Shaping a nanobody against a bleomycin resistance protein

The target was a bleomycin resistance protein from Rhodospirillales: MARILSLRAELPSPDLDLSLPFYERLGFQVEGRHGDGFALLEREGWILHLWRTDDPALCRASSVYLQVDDVDGFHAAALAAGVKPFRGPPADRSWGMREVYYLDPAGCLLKVGQDADEDATDRD

The starting binder was a 121-residue nanobody: EVQLVESGGGLVQPGGSLRLSCAASGSISNIVAMAWYRQAPGKGRELVAGILFQDALHYADSVKGRFTISRDNAKNTLYLQMNSLRPEDTAVYYCAFDFDDEERERIKTYWGQGTLVTVSS

Residues are numbered sequentially along each chain, not by an antibody scheme. All structures and binding effects here are model predictions, not experimental findings.

At the site, the binder's CDR2 lay against the target's Leu103 to Gly107 stretch, its helix residues Leu18 and Phe22, and nearby Asp15 and Lys84. CDR3 reached the target's Phe86, Arg87 and Arg60. Each variant was compared with the parent sequence, meaning the best design up to that point.

We began with Gln54Gly and His58Phe in CDR2. Gln54 had packed on the target's Phe22 and hydrogen-bonded to the backbone of Lys84 and Leu103, while His58 had hydrogen-bonded to the target's Asp15 and touched Asp17 and Leu18. The variant was predicted to bind far less tightly than the parent, with no reliable pose. Both mutations removed hydrogen-bonding side chains, so their effects could not be separated.

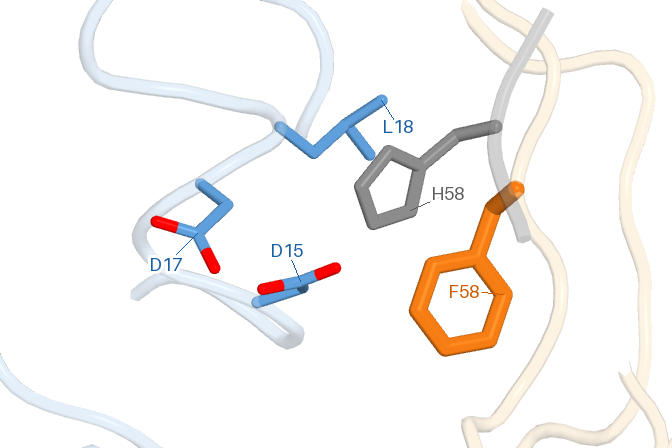
His58Phe beside the target's Asp15, Asp17 and Leu18, with the old side chain gray, the new one orange and target residues blue. Each close-up shows one of several predicted models, with close polar atoms joined by dashes; the discussion ignores those that don't recur across predictions.

The next variant combined Phe53Gly and Tyr59Arg. Phe53 had rested on the target's Arg60, Leu103, Pro105, Ala106 and Gly107, whereas Tyr59 only grazed Asp15. The computed outcome was a greatly destabilized complex with no trustworthy placement. Losing the ring's broad contact seemed the likelier cause.

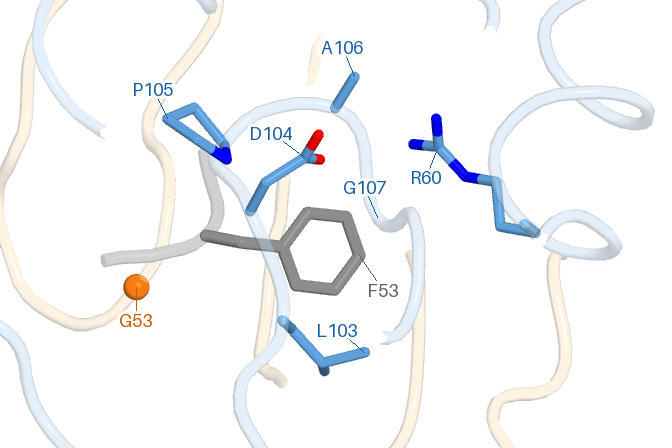
Phe53Gly, overlaid on the parent's pose, with the target's Arg60 and Leu103 to Gly107.

Phe53Ile and His58Val put branched side chains in place of the rings facing the target's Pro105 and Asp15. Upon these mutations, the modelled complex formed far less readily, and its geometry was uncertain. Hydrophobicity may not have been enough without a flat ring at one or both positions.

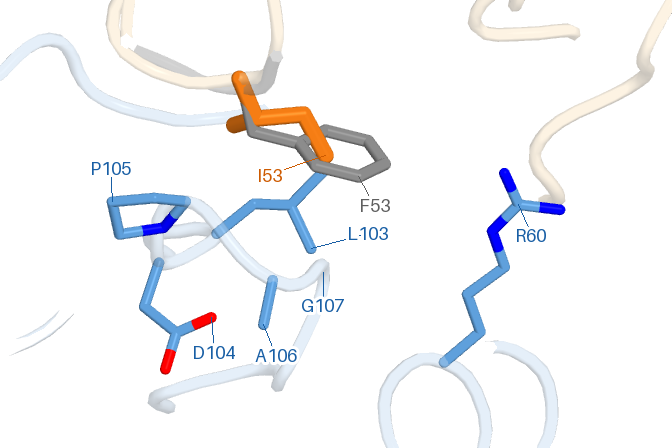
Phe53Ile with the target's Arg60 and Leu103 to Gly107.

In CDR3, Arg106Tyr replaced a residue that only brushed the target's Arg87. Against the parent, the prediction came out better, and the mutation was kept. Tyrosine made equally little contact, leaving the gain unexplained, though removing a positive charge near Arg87 may have helped.

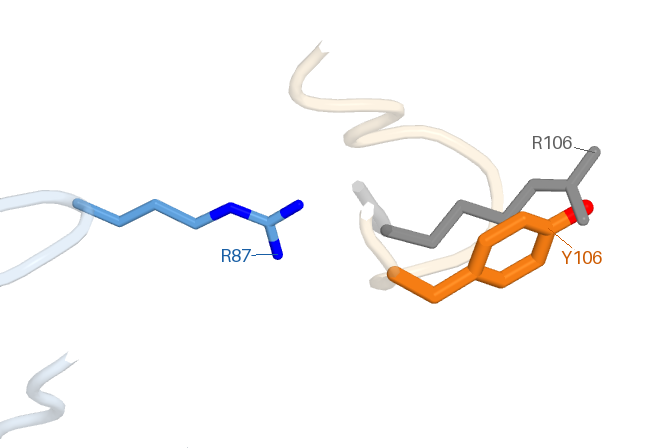
Arg106Tyr near the target's Arg87.

Asp101Tyr, Glu105Lys and Tyr106Phe then changed three CDR3 residues at the fringe of the target's Arg87. This variant lost predicted affinity and was dropped. The new residues stayed equally peripheral. Removing two acids and adding a lysine may have suited this basic neighborhood poorly.

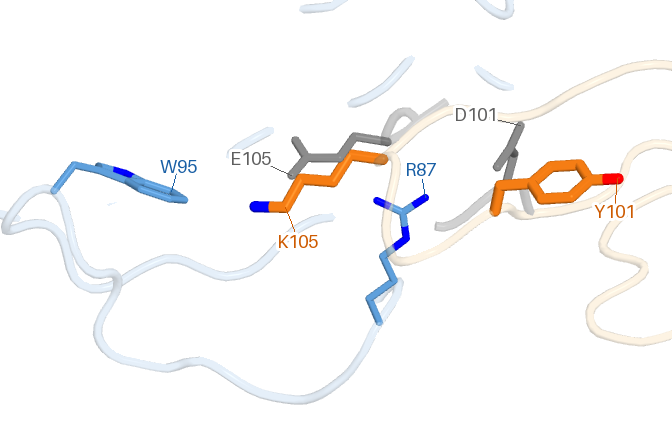
Asp101Tyr and Glu105Lys with the target's Arg87 and Trp95.

Asp100Asn neutralized a residue that had packed on the target's Phe86 and formed a salt bridge with Arg87. Its predicted effect was weaker binding. Asparagine touched both residues and hydrogen-bonded to Arg87, and the binder's Glu105 gained a salt bridge to the target's Lys111. Apparently these did not make up for the lost charge pair.

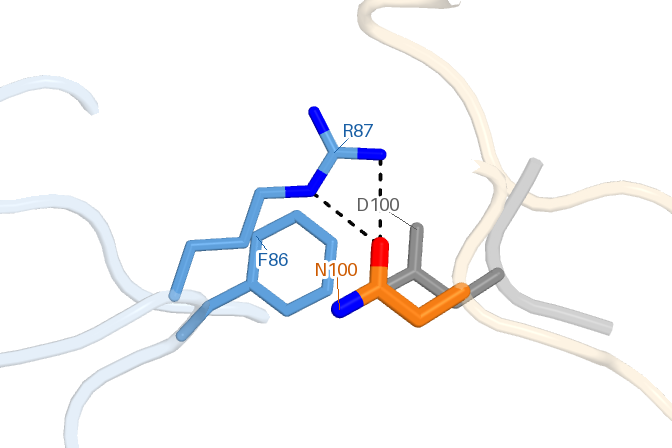
Asp100Asn with the target's Phe86 and Arg87.

Leu52Val, Asp100Trp and Asp101Gln came together. Leu52 had packed on the target's Leu18, Asp100 had paired with Arg87, and Asp101 had hardly reached it. The modelled complex was far less tight than the parent's, with no dependable arrangement. The missing salt bridge, tryptophan's bulk and the shorter residue at 52 could each have contributed.

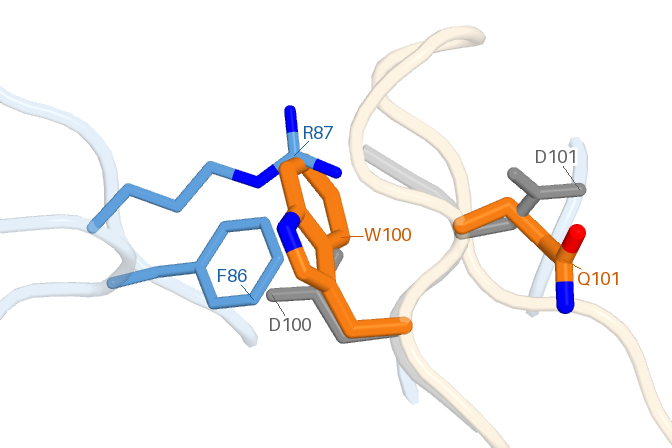
Asp100Trp and Asp101Gln, overlaid on the parent's pose, with the target's Phe86 and Arg87.

Leu52Phe, Phe53Ser and Asp55Gly altered CDR2's contacts with the target's Leu18, its Leu103 to Gly107 stretch, and Lys84, respectively. In the model, they strongly destabilized the complex and left the binder's position unresolved. Serine probably could not cover the ring's footprint, and glycine could not keep Asp55's salt bridge.

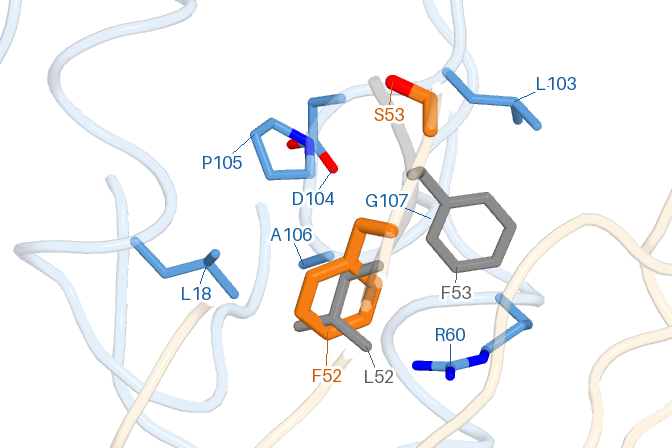
Phe53Ser and Leu52Phe, overlaid on the parent's pose, with the target's Leu18, Arg60 and Leu103 to Gly107.

Leu52Ile, Asp100Asn and Tyr106Phe changed the contact with the target's Leu18, the salt bridge to Arg87 and a marginal neighbor of that arginine. The complex was predicted to form far less readily, and no convincing pose emerged. Asp100Asn alone had cost less, suggesting that one or both companions added to the loss.

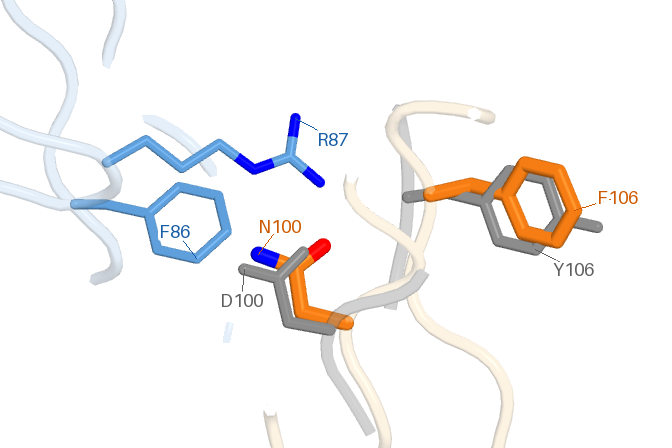
Asp100Asn and Tyr106Phe, overlaid on the parent's pose, with the target's Phe86 and Arg87.

Next came Gln54Asp, Glu105Ala and Thr109Gln. Gln54 had held the target's backbone at Lys84 and Leu103, while Glu105 and Thr109 only skimmed its Arg87 and Arg60. The prediction was far worse than for the parent, without a credible docking. Aspartate is shorter than glutamine and lacks its amide donor, so it plausibly forfeited the backbone hydrogen bonds.

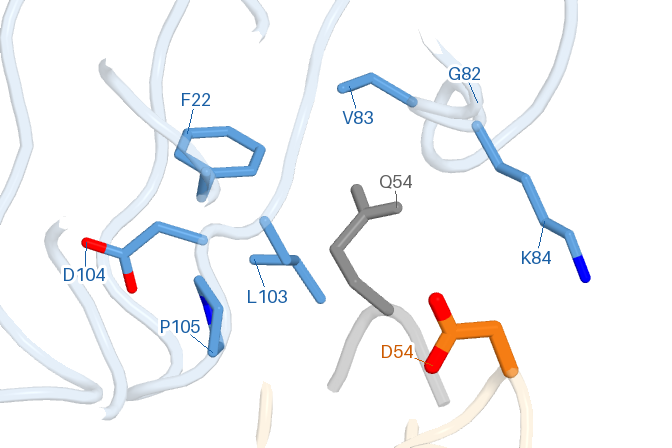
Gln54Asp, overlaid on the parent's pose, with the target's Phe22, Gly82 to Lys84 and Leu103 to Pro105.

Phe53Tyr added a hydroxyl to the ring lying against the target's Arg60 and Leu103 to Gly107 stretch. The variant lost affinity in the model. Tyr53 kept that stretch and made a backbone-to-backbone hydrogen bond with Pro105, but left Arg60. The binder's Ala56 gained contact with the target's Leu18, while Leu52 lost it, Leu47 lost Pro14, and His58 lost its hydrogen bond to Asp15. The loop may have shifted at its neighbors' expense.

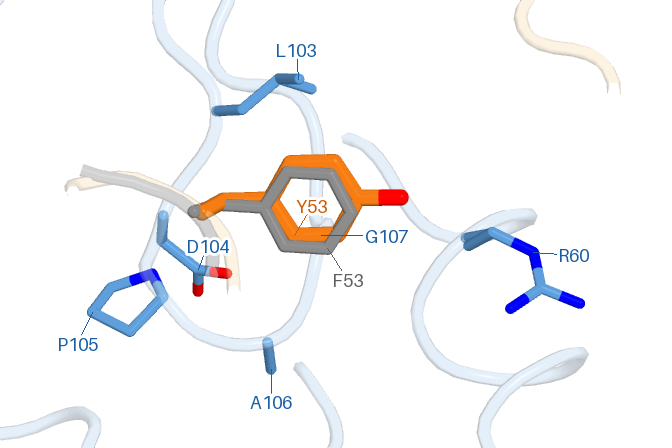
Phe53Tyr with the target's Arg60 and Leu103 to Gly107.

Phe53Trp and Gln54Phe enlarged both the ring on the target's Pro105 and the amide bonded to its backbone. The expected effect was much weaker binding, and the model could not settle on a pose. Crowding was a possible cause, as was the loss of Gln54's hydrogen bonds.

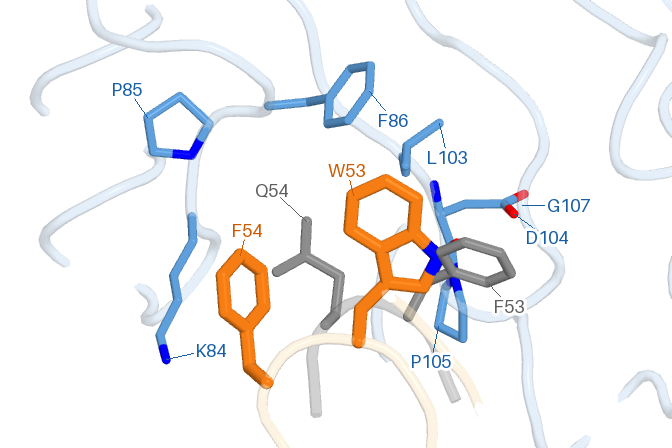
Phe53Trp and Gln54Phe, overlaid on the parent's pose, with the target's Lys84 to Phe86, Leu103 to Pro105 and Gly107.

Phe53Tyr was then combined with Ile107Pro and Thr109Gln. Phe53 had covered the target's Pro105 region, Ile107 had packed on its Phe86 and Leu103, and Thr109 had scarcely met Arg60. This variant was predicted to bind more tightly and became the parent sequence.

Tyr53 made the same contacts as before, Pro107 retained isoleucine's partners, and Gln109 hydrogen-bonded to the target's Arg60. The binder's Glu105 now met the target's Leu109 and paired with Lys111, and Tyr106 packed on Arg60. The binder's Asp98 lost its salt bridge to Arg60, and Trp111 left the target's Pro56. Since Phe53Tyr alone had hurt, the gain presumably needed one or both CDR3 mutations, perhaps with proline reshaping the loop.

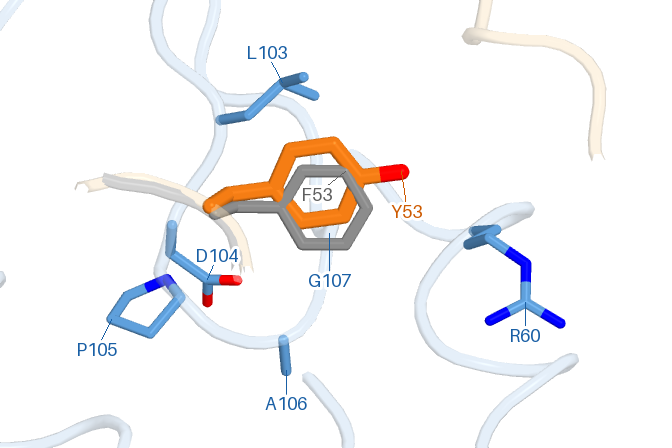
Phe53Tyr in the triple variant, with the target's Arg60 and Leu103 to Gly107.

His58Phe and Tyr106Arg followed. In this parent, His58 packed on the target's Asp15 and Leu18 without a hydrogen bond. Tyr106 lay on its Arg60, Ala61, Ser62 and Leu109, bonding to the Ser62 backbone. The pair stabilized the computed complex, and both were carried forward.

Phe58 added contact with the target's Pro14, and the binder's Ala56 gained Leu18. Arg106 hydrogen-bonded to the target's backbone at Arg60, Ser62 and Gly107, a job suited to its several donors. Either mutation could have driven the gain. Arginine had earlier been the poorer choice here, but it now faced different surroundings. Phe58's return also suggested that Gln54Gly had been the larger problem in the first variant, although the parent differed.

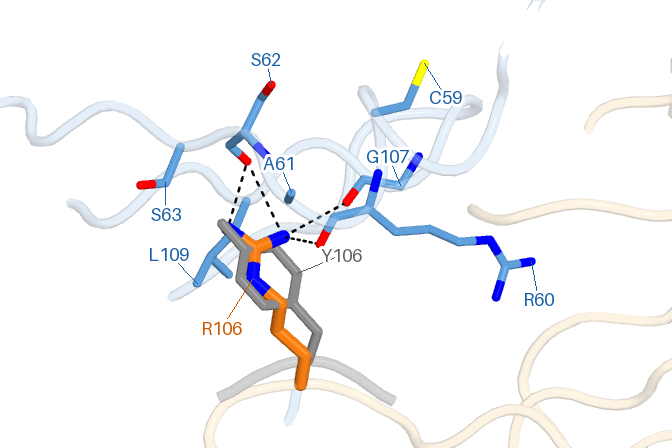
Tyr106Arg with the target's Cys59 to Ser63, Gly107 and Leu109.

Leu52Phe enlarged a residue that by now only grazed the target's Leu18 and Pro105. With it, the modelled complex formed less readily, so the parent stayed. Phe52 packed on Leu18, but the binder's Arg106 lost its packing on the target's Arg60. The larger ring may have nudged the binder out of position.

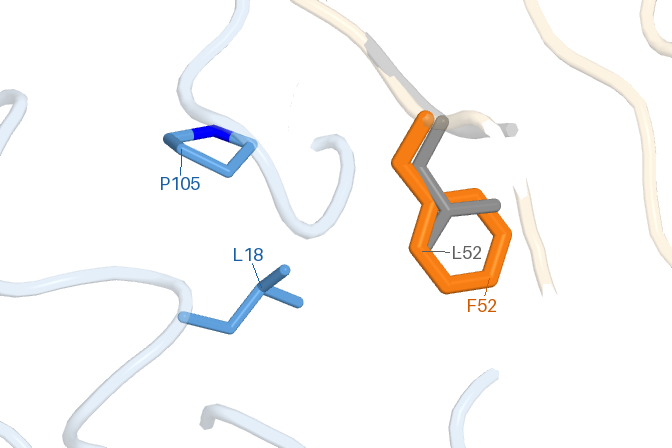
Leu52Phe with the target's Leu18 and Pro105.

The best design carried Phe53Tyr, His58Phe, Ile107Pro and Thr109Gln, with the original Arg106 restored. It was predicted to bind far better than the start, through a confidently modelled interface.

Its sequence was: EVQLVESGGGLVQPGGSLRLSCAASGSISNIVAMAWYRQAPGKGRELVAGILYQDALFYADSVKGRFTISRDNAKNTLYLQMNSLRPEDTAVYYCAFDFDDEERERPKQYWGQGTLVTVSS

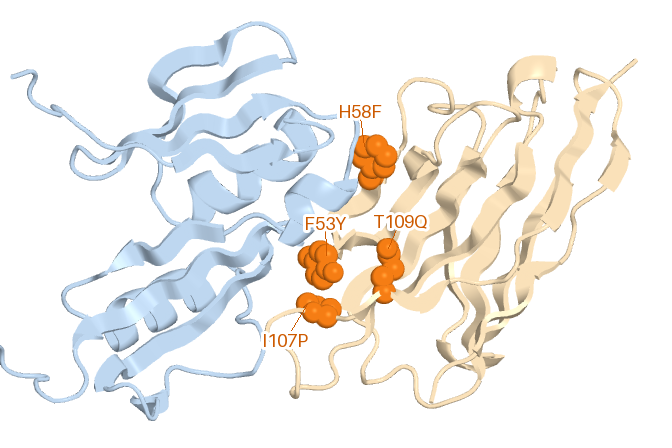
The final complex, with the target pale blue, the binder pale orange and side chains that differ from the start as orange spheres.

What, then, did the predictions favor against this target? In CDR2, they favored a six-membered aromatic ring at 53 over the target's Leu103 to Gly107 stretch, with tyrosine helpful only in company with the CDR3 mutations. They also favored Gln54 bonding to the target's backbone, leucine at 52 and, in the final setting, Phe58 against the target's Pro14 and Leu18.

In CDR3, they favored acids facing the target's basic residues, Asp100 at Arg87 and Glu105 at Lys111, along with compact Pro107 on the target's Phe86 and Leu103. Gln109 supplied a hydrogen bond to the target's Arg60, and Arg106 suited the design once it could reach the target's backbone.

The predictions disfavored neutralizing Asp100 and enlarging Leu52. Every variant that replaced Gln54, or put a non-aromatic residue or tryptophan at 53, also fared far worse, though each carried other mutations too.